User: A proline sits in a loop near the start of my target, ferrous iron transport protein A from Actinomycetaceae. How does this nanobody meet it and the surface around it?

Target: MRLCDCPIRTRIELTSVALPERSILRMQELGVRPGAHAVVTQHAGFGGLVLNIAGSRVAVDHRSARLIDADVIAAGSGGGVEASATAVAGR

Starting nanobody: EVQLVESGGGVVQPGGSLRLSCAASGFTISDYNMFWYRQAAGIERELIAYISSDGSIQYVDSVKGRFTISRDNSENTMYLQMNSLRAEDTGLYYCAALRYDDERGETYEYWGQGTLVTVSS

The two are predicted to dock like this:
Amino acid sequence: MRLCDCPIRTRIELTSVALPERSILRMQELGVRPGAHAVVTQHAGFGGLVLNIAGSRVAVDHRSARLIDADVIAAGSGGGVEASATAVAGR
Amino acid sequence: EVQLVESGGGVVQPGGSLRLSCAASGFTISDYNMFWYRQAAGIERELIAYISSDGSIQYVDSVKGRFTISRDNSENTMYLQMNSLRAEDTGLYYCAALRYDDERGETYEYWGQGTLVTVSS
Repeated sequence: MRLCDCPIRTRIELTSVALPERSILRMQELGVRPGAHAVVTQHAGFGGLVLNIAGSRVAVDHRSARLIDADVIAAGSGGGVEASATAVAGR
Repeated sequence: EVQLVESGGGVVQPGGSLRLSCAASGFTISDYNMFWYRQAAGIERELIAYISSDGSIQYVDSVKGRFTISRDNSENTMYLQMNSLRAEDTGLYYCAALRYDDERGETYEYWGQGTLVTVSS
């Protein structure tokens, strides 16, 4: 799904970052790249959102969030990489 | 103890309708992001719709305009109204409750057993 459509308080995996060249390097420096895990911490006005990536808060405007794809990380979905957060019951 | 129980699945003709229920116990559904997934034979589960704890609703494009997610907090139950059903909607339908706990760094994740929906002529 598009990043702008992801629910709050949800761990996600970024699957595609189709940003314009001038934006993509800045986003990559903030950790916004394919394969990255993030948590959607809040939705901002006008369809923007705030991510937690490796402990850092990253604000993503709506236009950029429409061009980034993500999947919800859930152990029971069979969604790619091992969903270790749910498999670590004792954690 | 947390439990999710789906019901309402069955056999229906193309163009028909079904209403699925996901009854929750052991937690308050409005505190969680609530999801519907479906799984066709030989395919991974796919997310089809959610209603988040803040009331936001989203659908995947393949069901948008045909399916309606809702919740009744007084019954602690989530619903999926499925209209204009197609053969490709056949599969096991699961509800899930997910919540990321920022303080513990954990995702609480609960699943139902699934309810079968078969769309055939």

Advisor: Every structure and outcome here is a computed prediction, and none has been measured. The proline, target Pro7, lies against the binder's Phe35 and Tyr50. Nearby, binder Asn33 and Tyr100 hydrogen bond to the backbone of target Ile8 and Arg9, respectively. A second target loop, Ala74 to Ser77, meets the binder's CDR3 and framework.

User: What does E109M do in CDR3?

Advisor: Predicted binding becomes much weaker. Binder Glu109 rests against target Ala74, Ala75 and Thr86 and hydrogen bonds to the backbone of Ala75 and Gly76. A methionine side chain cannot replace those bonds, which may be why the variant has no reliable placement.

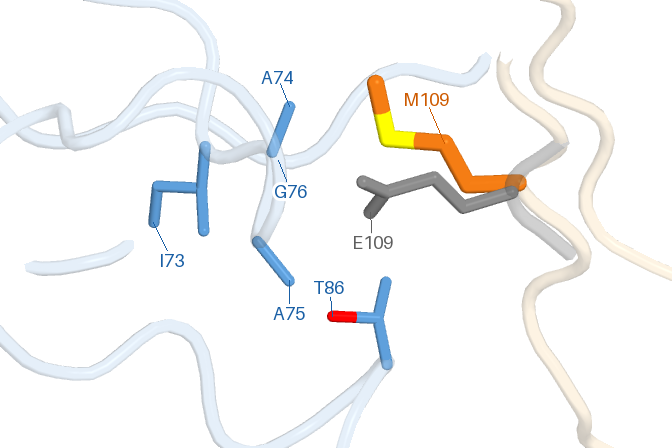
E109M, with the old side chain in gray, the new one in orange, and target residues including Ala74, Ala75 and Gly76 in blue. Each close-up shows one of several predicted models, with close polar atoms joined by dashes; the description keeps to bonds found in a majority of the models.

User: How about M34S/Y50R?

Advisor: The pair is predicted to bind far more weakly. Binder Met34 in CDR1 has no lasting target contact, while Tyr50 in CDR2 covers target Met1 and Pro7 and bonds to the Asp5 backbone. No clear complex emerges. Arginine may suit this nonpolar patch poorly, or serine may loosen the nanobody's core.

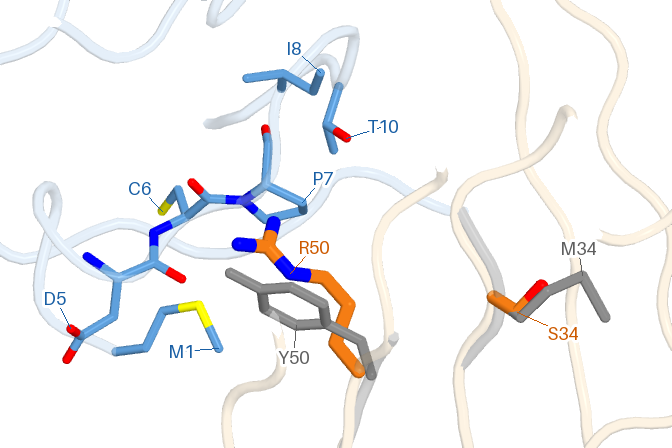
M34S/Y50R near target Met1, Asp5 and Pro7.

User: And Y50R/T107V?

Advisor: Predicted binding is again much weaker, with the binder's position uncertain. Its Thr107 in CDR3 only grazes target Arg11, Ala85 and Thr86, so losing the Tyr50 ring seems the likelier cause, though neither mutation is isolated.

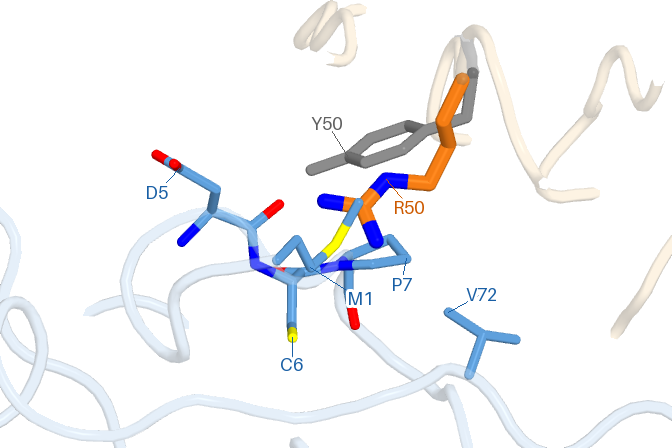
Y50R beside target Met1, Pro7 and Val72.

User: What happens with S52F in CDR2?

Advisor: This variant is predicted to bind much more weakly. The binder's small Ser52 just brushes target Pro7, and with phenylalanine there is no dependable arrangement. The space may be too tight for a ring.

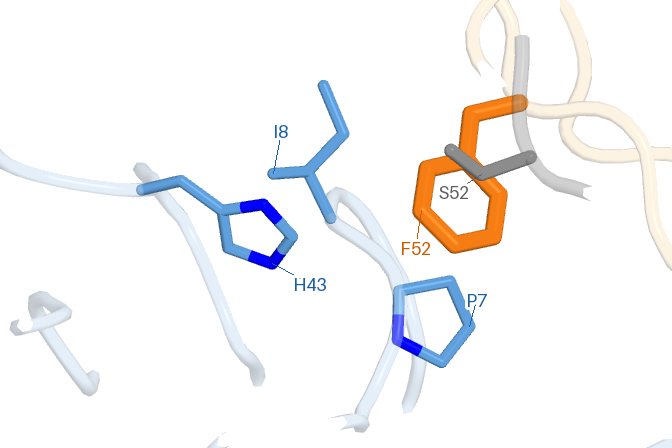
S52F with target Pro7, Ile8 and His43.

User: What about D54W/Y100Q?

Advisor: Far weaker binding is predicted. Binder Asp54 in CDR2 leans on target Ile8, and Tyr100 in CDR3 lies across target Arg9, Arg11 and Val39. The variant finds no settled position, perhaps because tryptophan crowds the loop, glutamine lacks a broad packing face, or both.

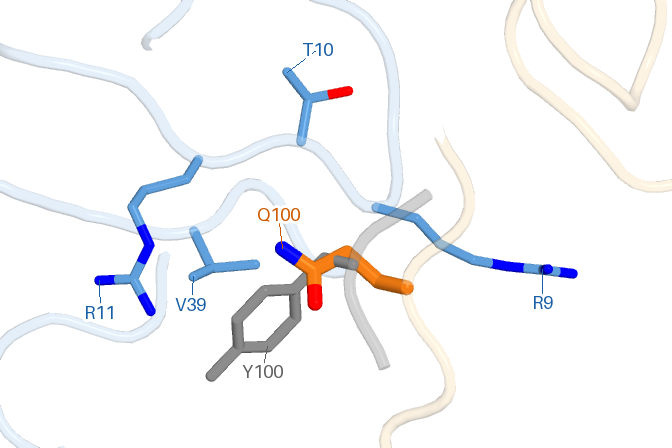
Y100Q against target Arg9, Arg11 and Val39.

User: How does N33R/E106Y fare?

Advisor: It is predicted to bind much more weakly, and its docking is unclear. Binder Asn33 in CDR1 hydrogen bonds to target Thr10 and the Ile8 backbone, where a long arginine may not fit. Binder Glu106 in CDR3 has no consistent partner, but its replacement could also matter.

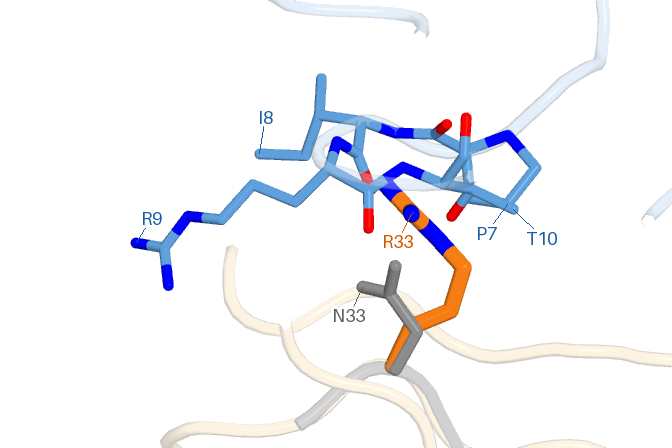
N33R beside target Ile8, Arg9 and Thr10.

User: What does F35T do in CDR1?

Advisor: Predicted binding weakens sharply. Binder Phe35 spans target Pro7 and Val72, two nonpolar residues far apart in sequence. Threonine is probably too short to bridge them, and the variant has no convincing fit.

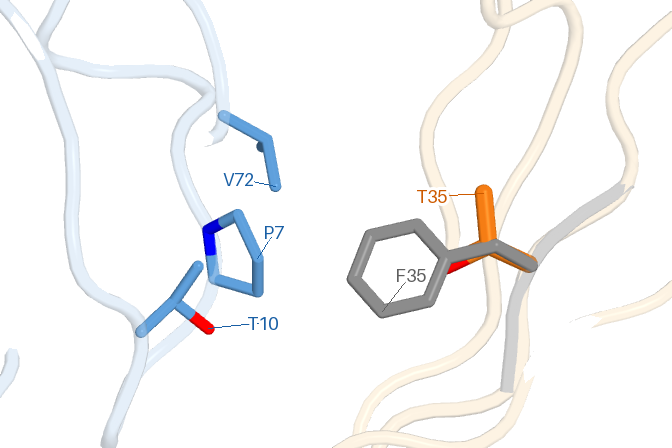
F35T with target Pro7, Thr10 and Val72.

User: And E106W alone?

Advisor: It is predicted to bind far more weakly, with no trustworthy placement. Binder Glu106 has no stable target contact to lose, so the contacts do not explain this result. It does caution against blaming N33R alone for the earlier pair.

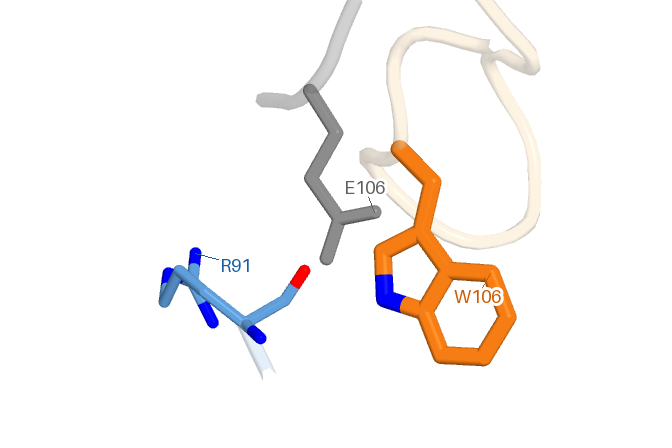
E106W with target Arg91.

User: What about S52M?

Advisor: Predicted binding is much weaker. Binder Ser52's light touch on target Pro7 gives way to an unresolved complex. Flexible methionine fares like rigid phenylalanine, which suggests that size is the difficulty.

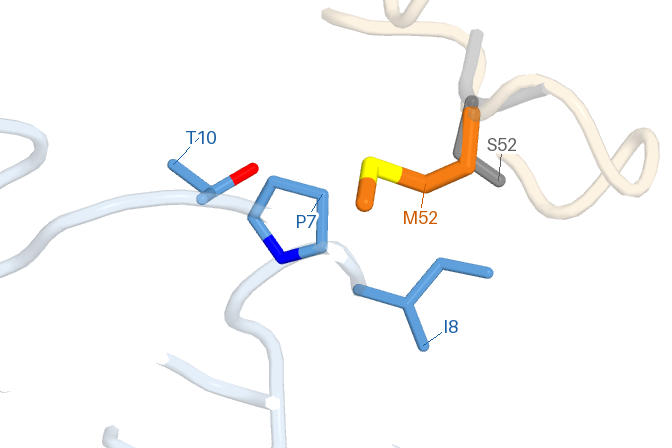
S52M near target Pro7, Ile8 and Thr10.

User: What happens with Q58Y in CDR2?

Advisor: This variant is predicted to bind much more tightly and becomes the running best, so Q58Y is carried forward. Binder Gln58 rests on target Asp5 alone, whereas Tyr58 keeps that contact and also reaches Met1. The ring plausibly gives the nonpolar methionine a broad surface to lie against.

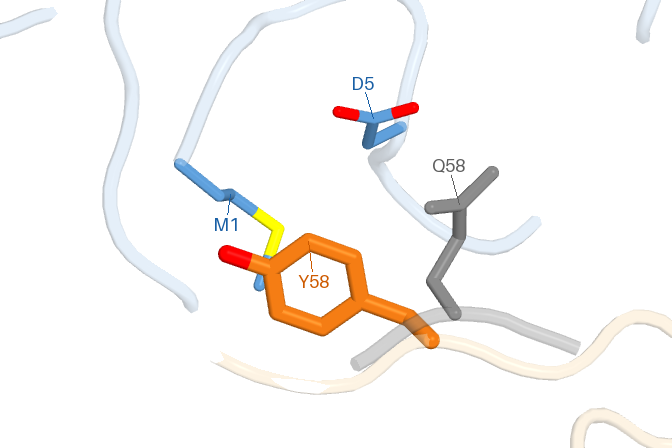
Q58Y beside target Met1 and Asp5.

User: On that background, what does Y50R/Y108L do?

Advisor: Predicted binding is far weaker than for the running best, and no firm arrangement appears. The binder gives up both the Tyr50 ring on target Met1 and Pro7 and the CDR3 Tyr108 ring on target Ala87. The recurring Y50R is the main suspect.

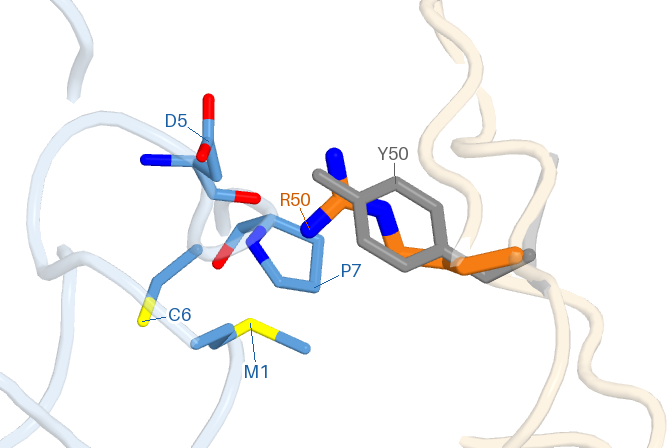
Y50R with target Met1, Asp5 and Pro7.

User: How about E109Y?

Advisor: Much weaker binding is predicted. The binder docks differently, with Tyr109 touching target Ile8 and His43 and bonding to the Ile8 backbone. Glutamate's bonds to target Ala75 and Gly76 are gone. Together with E109M, this suggests that the carboxylate anchors the binder to that loop.

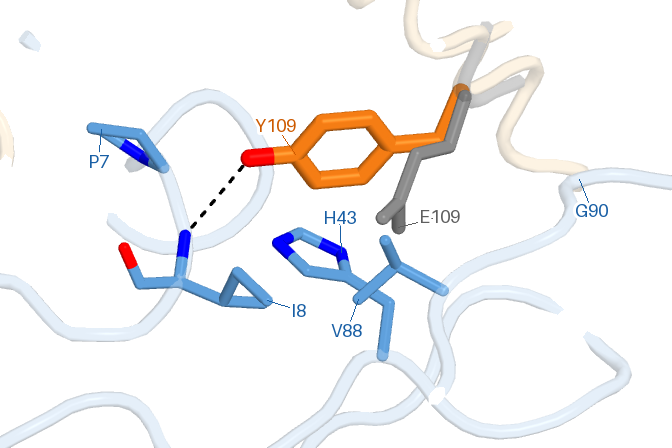
E109Y with target Pro7, Ile8 and His43.

User: And T107L?

Advisor: It is predicted to bind more weakly. In the running best, binder Thr107 skims target Arg11 and Val88, while leucine skims Ile73 instead. Binder Asn33 gains contact with target Pro7, but binder Tyr100 loses contact with target Arg11, a loss that may outweigh the gain.

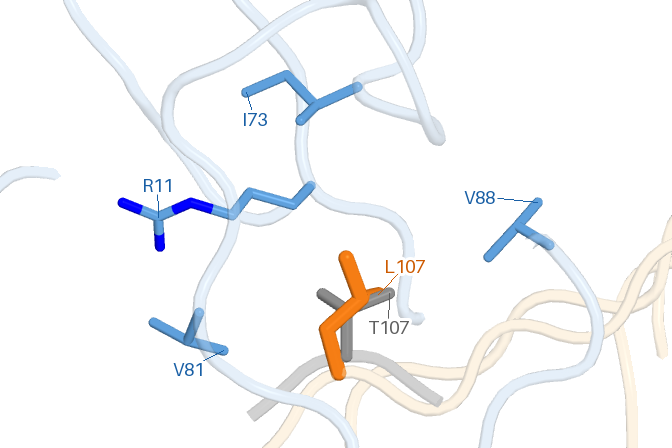
T107L among target Arg11, Ile73 and Val88.

User: What does S52Y do?

Advisor: Predicted binding drops steeply, and the binder cannot be placed with confidence. Tyrosine keeps a hydroxyl, but like phenylalanine and methionine it probably overfills the spot where serine just reaches target Pro7.

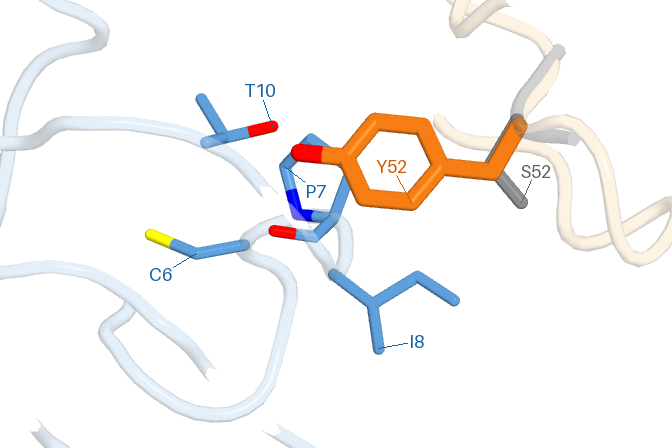
S52Y near target Cys6, Pro7 and Ile8.

User: How does N33S/Y110T compare?

Advisor: Its predicted binding is weaker. Binder Ser33 keeps the hydrogen bonds to target Ile8 and Thr10, and binder Leu98 gains contact with Thr10. In CDR3, Thr110 loses tyrosine's faint contact with target Ala85 and Thr86. These small shifts do not reveal which mutation is responsible.

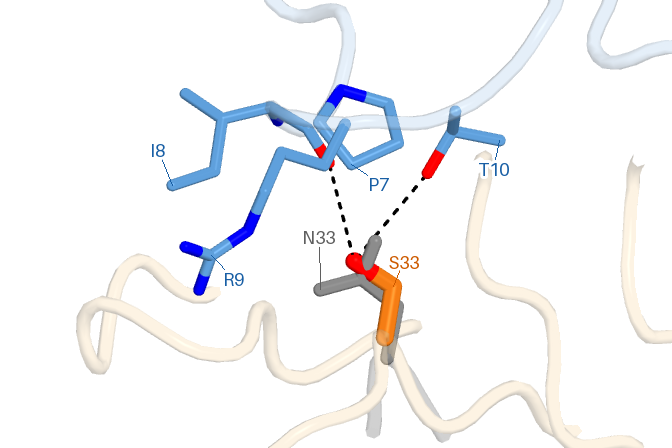
N33S beside target Ile8 and Thr10.

User: What about Y100F/Y108D?

Advisor: The pair is predicted to bind more tightly, and both mutations join Q58Y in the running best. Binder Phe100 keeps the backbone bond to target Arg9 and still covers Arg9, Arg11 and Val39, so the hydroxyl appears dispensable. Binder Asp108 loses tyrosine's contact with target Ala87. Its negative charge might suit this arginine-rich target, but it has no steady partner, and neither mutation can take the credit alone.

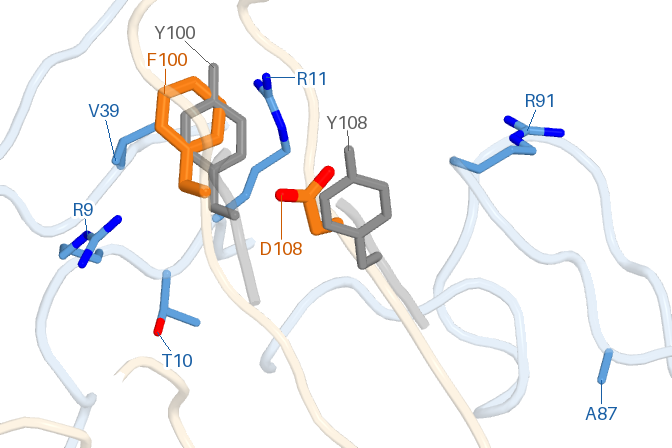
Y100F/Y108D with target Arg9, Arg11, Val39 and Ala87.

User: What happens with F35Y/Y50R?

Advisor: Predicted binding is much weaker, with no well-defined complex. Both binder rings against target Pro7 change: one gains a hydroxyl and the other becomes a charged chain. The added polarity probably suits the patch of Met1, Pro7 and Val72 poorly.

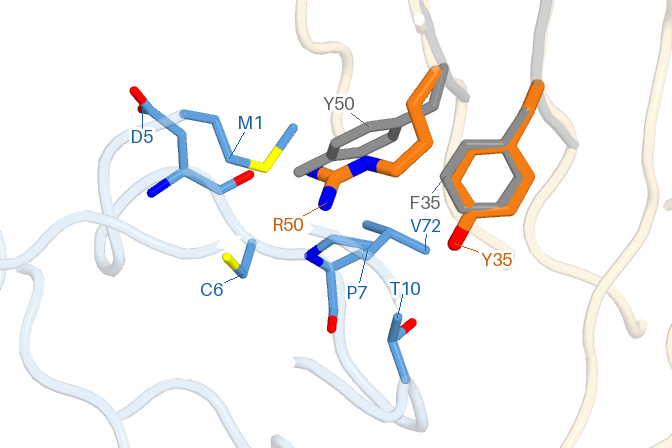
F35Y/Y50R around target Met1, Pro7 and Val72.

User: And D31V/R99E?

Advisor: This variant is predicted to bind more weakly. Binder position 31 in CDR1 only grazes target Arg9 either way. In CDR3, Glu99 replaces a like-charge pairing with a salt bridge to Arg9, and binder Ser53 gains a hydrogen bond to the same arginine. Both look favorable, but binder Asp54 loses contact with target Ile8. That may offset them, though the contacts give no clear explanation.

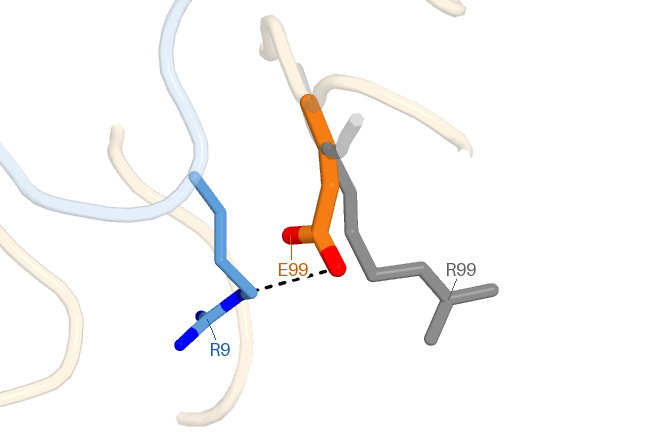
R99E beside target Arg9.

User: Which design is best overall?

Advisor: It is Q58Y/Y100F/Y108D, which is predicted to bind much more tightly than the starting nanobody and has a confidently modelled interface.

Its sequence: EVQLVESGGGVVQPGGSLRLSCAASGFTISDYNMFWYRQAAGIERELIAYISSDGSIYYVDSVKGRFTISRDNSENTMYLQMNSLRAEDTGLYYCAALRFDDERGETDEYWGQGTLVTVSS

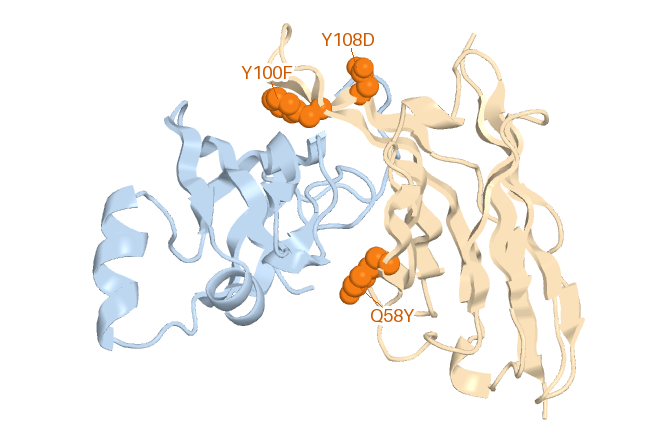
The whole complex, with the target in pale blue, the binder in pale orange and the Q58Y/Y100F/Y108D side chains as orange spheres.

User: So what does this target want from a binder?

Advisor: The predictions favor aromatic and nonpolar cover over target Met1, Pro7 and Val72, supplied by binder Phe35, Leu47, Tyr50 and Tyr58. Tyr58 is the only gain traced to a single mutation. Along target Ile8 to Arg11, they favor a compact hydrogen-bonding residue such as Asn33, and a ring at binder position 100, whose backbone pairs with target Arg9. At the loop around target Ala75 and Gly76, where side chains offer little to grip, they favor hydrogen bonds to the backbone from binder Glu109 and framework Arg45, with Tyr37, Leu98 and Trp111 packed alongside.

On the binder, the predictions argue against bulk at position 52, threonine at 35, tryptophan at 106 and loss of the carboxylate at 109. Arginine at 50 also looks unfavorable, although it only appears with other mutations. A new salt bridge to target Arg9 does not guarantee stronger predicted binding, so the favored approach is to keep the backbone hydrogen bonds and extend the aromatic cover around Met1 and Pro7.